Our target was an FHA domain-containing protein from Variovorax, possibly just one domain of the full protein. The site lay across several of its strands and the loops beside them, and extended onto a long, mostly loop-like stretch toward the C-terminus.

The target's sequence was: MTELPTLLIEHPSGFTELHTLRAPTTRVGRARGNDVTLDDARVSREHAVITVDGAFVLIEDLGSRNGVFVNGRKVTIDALASGDVVTIGDSTLRFTSQHTDYSHIEAEPLSSVPGLRFLPDDTRDTEK

We began from this helical minibinder of 84 residues: SLEEEFLRLYENLRSRRFSEETFRAFLKIAAKLLLRLKDEGKREEFEYFLRAAEEILDEFSPYGPFSELIAEFRRAIAIIERRQ

Every structure and binding outcome here was computed, and none was measured. In each round, a script mutated the best design so far, and the result was compared with that design.

The first round made Lys28Gln, and the prediction was that binding would be greatly improved. In the binder's second helix, the lysine had simply rested against target Ala55. The glutamine hydrogen-bonded to the backbone of target Ala55 and His99 and lay against Phe56 and Thr100, and the pose shifted. An amide can both donate and accept hydrogen bonds, which probably suited this stretch of exposed backbone. Gln28 was carried forward.

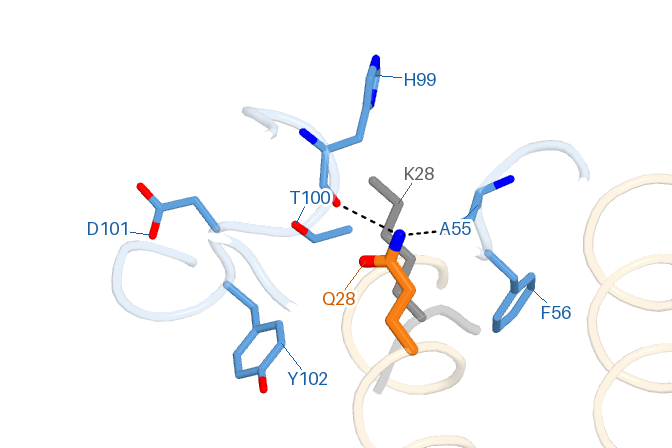
Lys28Gln is shown near target Ala55, Phe56, His99 and Thr100, with the old side chain gray, the new one orange and the target's residues blue. In every panel, a dashed line is a polar contact in that particular model; some don't hold up in repeat predictions, and the text doesn't count them.

What happened with Arg36Ala + Phe73Leu was that predicted binding fell sharply. Binder Arg36, in the second helix, had leaned on target Arg73 despite their like charges, while binder Phe73, in the fourth, had met target Phe56. The mutant could not be placed reliably on the target. Losing the aromatic pairing may have mattered, but the two mutations could not be judged separately. Both were dropped.

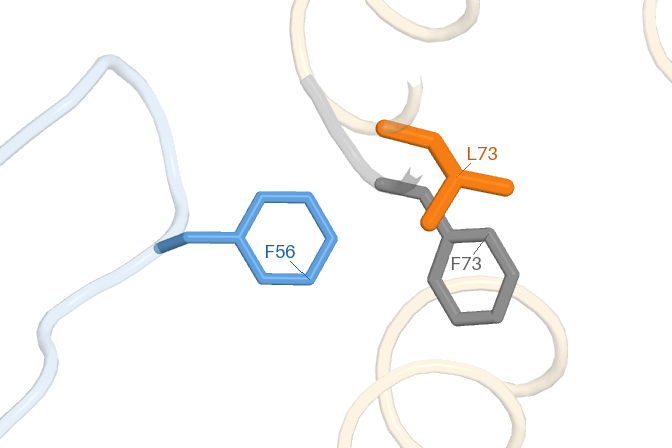
Phe73Leu is shown with target Phe56.

Binding after Arg24Ser was predicted to be weaker. This second-helix arginine had reached target Ala55 and His99, whereas serine only grazed His99. Binder Gln28 also lost its hydrogen bond to Ala55, so the long side chain may have helped hold that region in place. Arg24 stayed.

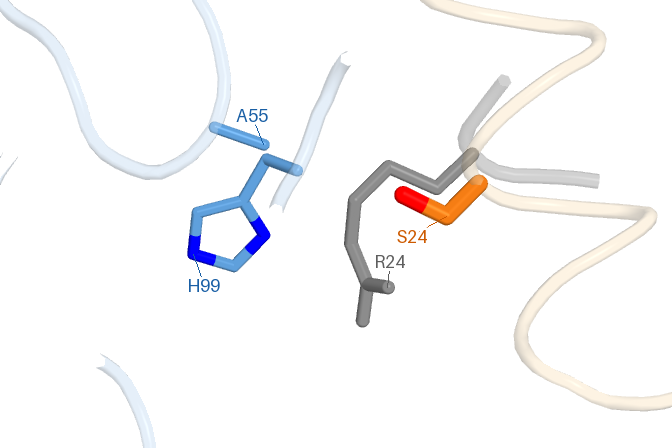
Arg24Ser is shown with target Ala55 and His99.

With Arg16Gly + Phe18Arg, the modelling suggested that binding would be improved. Both positions sat in the loop between the binder's first two helices, and neither held a steady contact with the target, before or after. The pose shifted, but the contacts did not explain the gain. Glycine may have eased the turn, though neither mutation was tested alone. Both were kept.

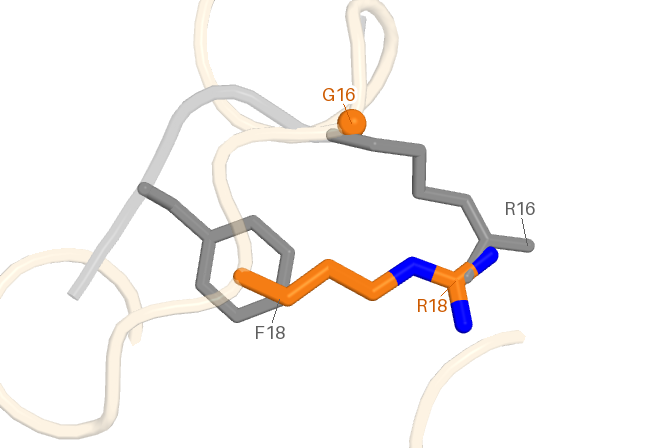
Arg16Gly + Phe18Arg is shown with the old binder laid onto the new pose and no target residue close enough to draw.

What Ala25Tyr did to computed binding was bring it down. The alanine, in the second helix, had sat against target Ile105. The tyrosine met target Tyr102 instead, and the pose moved, suggesting that the ring was too bulky for the existing fit. We stayed with alanine.

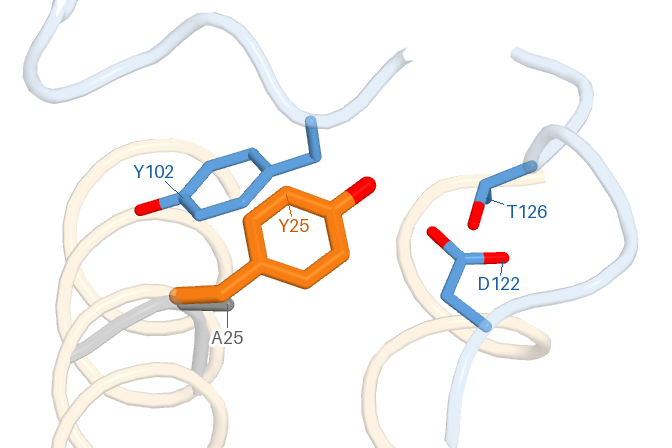
Ala25Tyr is shown with target Tyr102, Asp122 and Thr126, the old binder laid onto the new pose.

Predicted binding after Lys32Arg was much weaker. From the second helix, the lysine had formed salt bridges with target Asp78 and Asp84 and a hydrogen bond to the backbone of Ala79. Arginine kept all of these and added contact with Ala79, in a shifted pose, so the contacts alone did not account for the loss. Perhaps the broad guanidinium group fitted less well than lysine's compact tip. Lys32 remained.

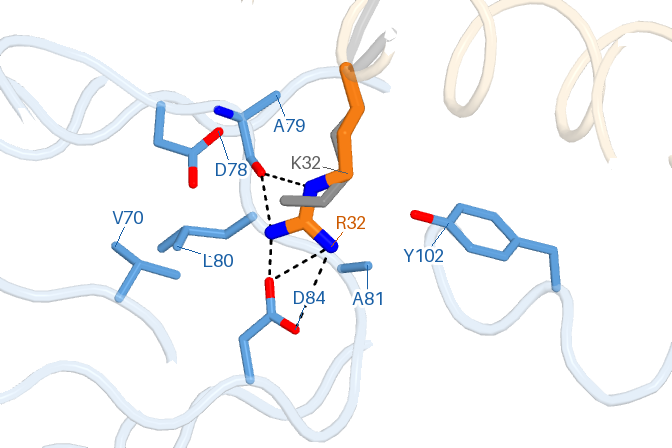
Lys32Arg is shown with target Asp78, Ala79 and Asp84, the old binder laid onto the new pose.

Given Arg83Asn, binding was expected to improve. This residue near the binder's C-terminus had paired with target Glu60 in the starting design, but by now it had no steady partner, and the asparagine found none either. The pose shifted, bringing binder Arg8 against target Ala107, binder Tyr10 against target Phe118, and binder Lys32 against target Ala79. The benefit was therefore probably indirect. Asn83 joined the best design so far.

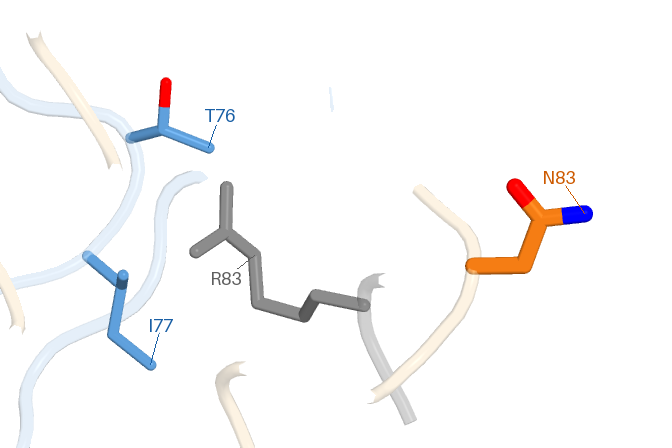
Arg83Asn is shown with target Thr76 and Ile77.

What happened with Glu20Tyr was that modelled binding stayed about where it was. Neither side chain at this second-helix position engaged the target steadily, so the ring apparently had nothing to work with. The mutation was not kept.

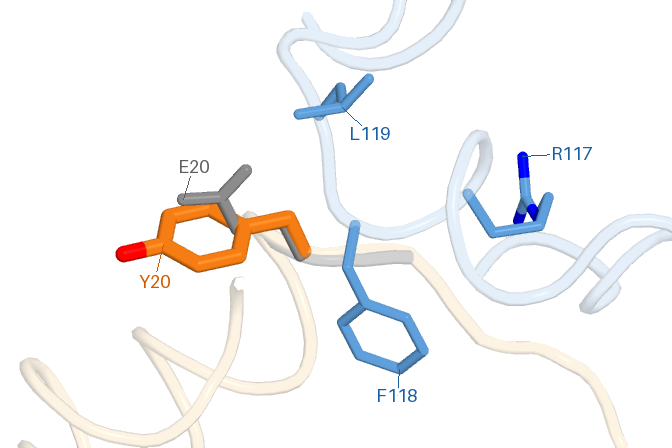
Glu20Tyr is shown with target Arg117, Phe118 and Leu119, the old binder laid onto the new pose.

Binding after Glu72Leu was computed to be far weaker. The glutamate, in the fourth helix, had lain against target Gly54 and Phe56 and hydrogen-bonded to the backbone of Ala55, despite the like charge of nearby Asp53. Leucine touched target Thr51, Phe56 and Leu58, but its side chain could not make that bond. As the pose moved, binder Gln28 lost its own bond to Ala55. These polar anchors seemed worth more than added hydrophobic contact, and Glu72 stayed.

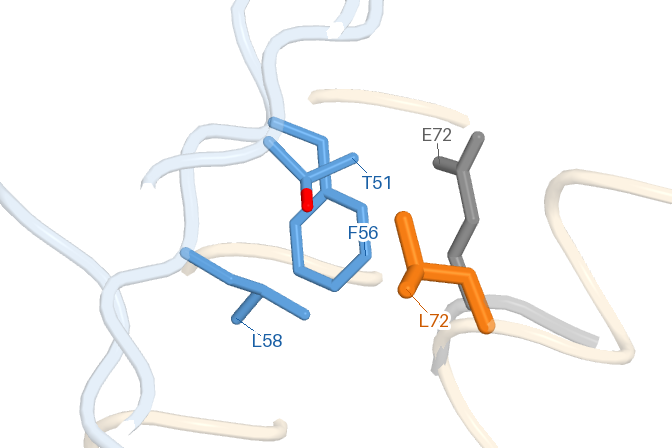
Glu72Leu is shown with target Thr51, Phe56 and Leu58, the old binder laid onto the new pose.

With Thr22Ile, the prediction was that binding would be essentially untouched. Threonine in the second helix had only brushed target Ile105, and isoleucine brushed both Ile105 and Glu106. Such glancing contact presumably buried too little surface to matter, and we kept the threonine.

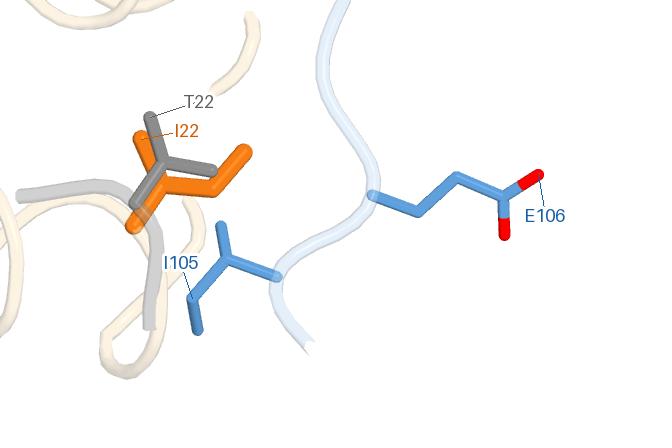
Thr22Ile is shown with target Ile105 and Glu106.

Under Leu9Tyr, predicted binding held roughly steady. In the first helix, leucine had skimmed target Ile105, and tyrosine settled against Glu106. Meanwhile the binder lost contacts with target Ala107 and Phe118, which may have offset any gain. Leu9 was retained.

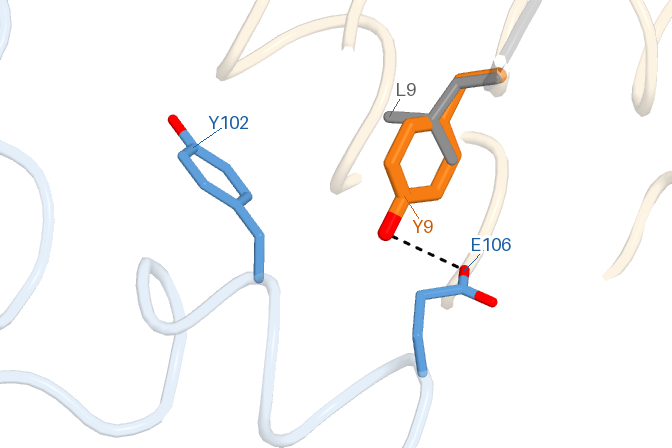
Leu9Tyr is shown with target Tyr102 and Glu106, the old binder laid onto the new pose.

Modelled binding after Ala31Tyr was much weaker. This second-helix alanine had sat against target Phe56. Tyrosine reached Leu58 and Ala79 as well, but the pose shifted and the binder lost contacts with target Ala55, Ala107 and Leu119. The likely reading was that a small side chain let the helix sit close, while a large one wedged it out of position. Ala31 stayed.

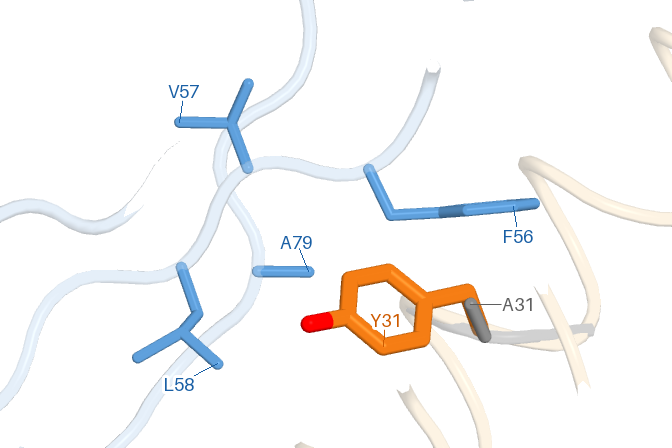
Ala31Tyr is shown with target Phe56, Leu58 and Ala79, the old binder laid onto the new pose.

With Asn12Glu + Glu21Val, binding was expected to be badly compromised. Asn12, in the first helix, had hydrogen-bonded to the backbone of target Glu106, whereas glutamate merely grazed Ala107. In the second helix, valine turned light contact with target His104 and Ile105 into firmer contact with Tyr102 and Ile105. The pose moved and contacts with target Phe118 were lost. Neither mutation could be singled out, and both were discarded.

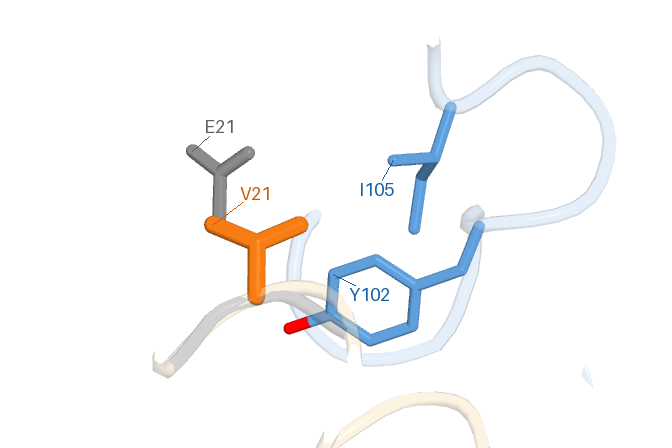
Glu21Val is shown with target Tyr102 and Ile105, the old binder laid onto the new pose.

What Glu11Asn + Thr22Ile did to computed binding was leave it about the same. In the first helix, glutamate had skimmed target Leu110 and Leu116, while asparagine met Val113 and Leu116 and hydrogen-bonded to the Leu116 backbone. Binder Ile22 again made only glancing contacts. Since Thr22Ile alone had been neutral, the new hydrogen bond seemed to add little. Neither was carried forward.

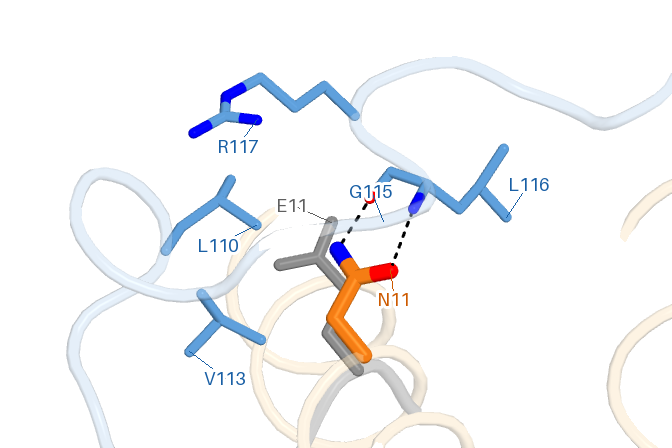
Glu11Asn is shown with target Leu110, Val113 and Leu116.

Predicted binding after Tyr48Phe + Ala52Lys was about the same. In the third helix, Tyr48 had hydrogen-bonded to the backbone of target Phe118 and lain against Leu119 and Pro120, and Ala52 had touched Phe118. Neither replacement held a steady contact. The shifted pose added a hydrogen bond from binder Asn83 to target Glu60, so either that compensated or the lost contacts had counted for little. The pair was not adopted.

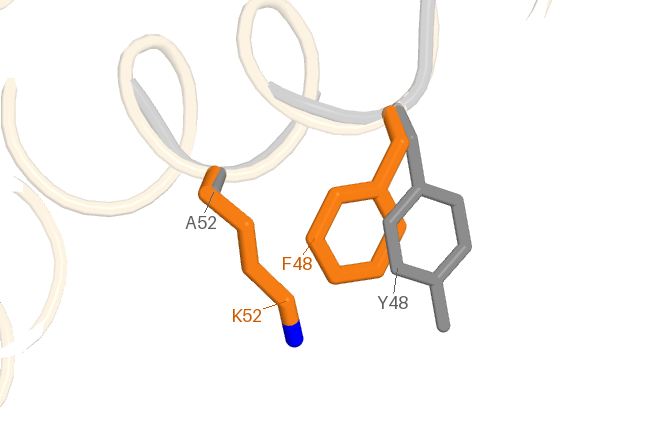
Tyr48Phe + Ala52Lys is shown with the old binder laid onto the new pose and no target residue close enough to draw.

With Asn12Asp + Arg17Leu, the modelling suggested that binding would be compromised. Binder Asn12 gave up its hydrogen bond to target Glu106, and position 17, in the following loop, lost its salt bridge with target Glu108. Neither new residue found a steady partner, and the pose moved. Adding negative charge and removing positive charge plausibly suited this acidic stretch poorly, though the individual effects were unresolved. Both were rejected.

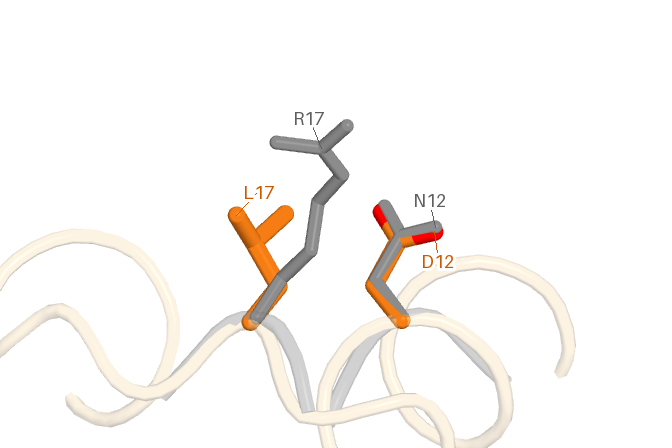
Asn12Asp + Arg17Leu is shown with the old binder laid onto the new pose and no target residue close enough to draw.

The best design overall carried Arg16Gly + Phe18Arg + Lys28Gln + Arg83Asn. It was predicted to bind far better than the starting design, with a confidently modelled interface.

Its sequence was: SLEEEFLRLYENLRSGRRSEETFRAFLQIAAKLLLRLKDEGKREEFEYFLRAAEEILDEFSPYGPFSELIAEFRRAIAIIERNQ

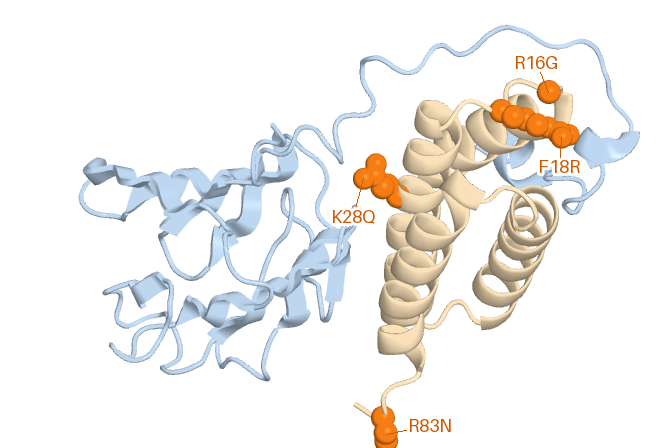
The whole final complex is shown with the target pale blue, the binder pale orange and the side chains that differ from the start as orange spheres.

So what did this target want? The predictions favored a close fit around target Phe56, lined by binder Leu27, Leu69, Phe73 and a small alanine at 31. Beside it, they favored hydrogen bonds to the target backbone from binder Gln28 and Glu72, with a long arginine at 24 and alanine over tyrosine at 25. The target's Asp78 and Asp84 were better served by lysine than by arginine at binder position 32. Next to these, binder Leu35 covered target Ile77 to Ala79 and binder Asp39 hydrogen-bonded to target Thr76, although neither was varied.

More tentatively, the predictions favored a neutral amide at binder position 12 and a positive charge at 17, facing target Glu106 and Glu108. They also favored Gly16 together with Arg18, and Asn83, though none of these held a steady contact with the target. What they argued against was bulk where the second helix sat close, shortening Arg24, and trading the hydrogen bond of Glu72 for hydrophobic contact. Extra contacts at the edge of the site brought no clear predicted gain.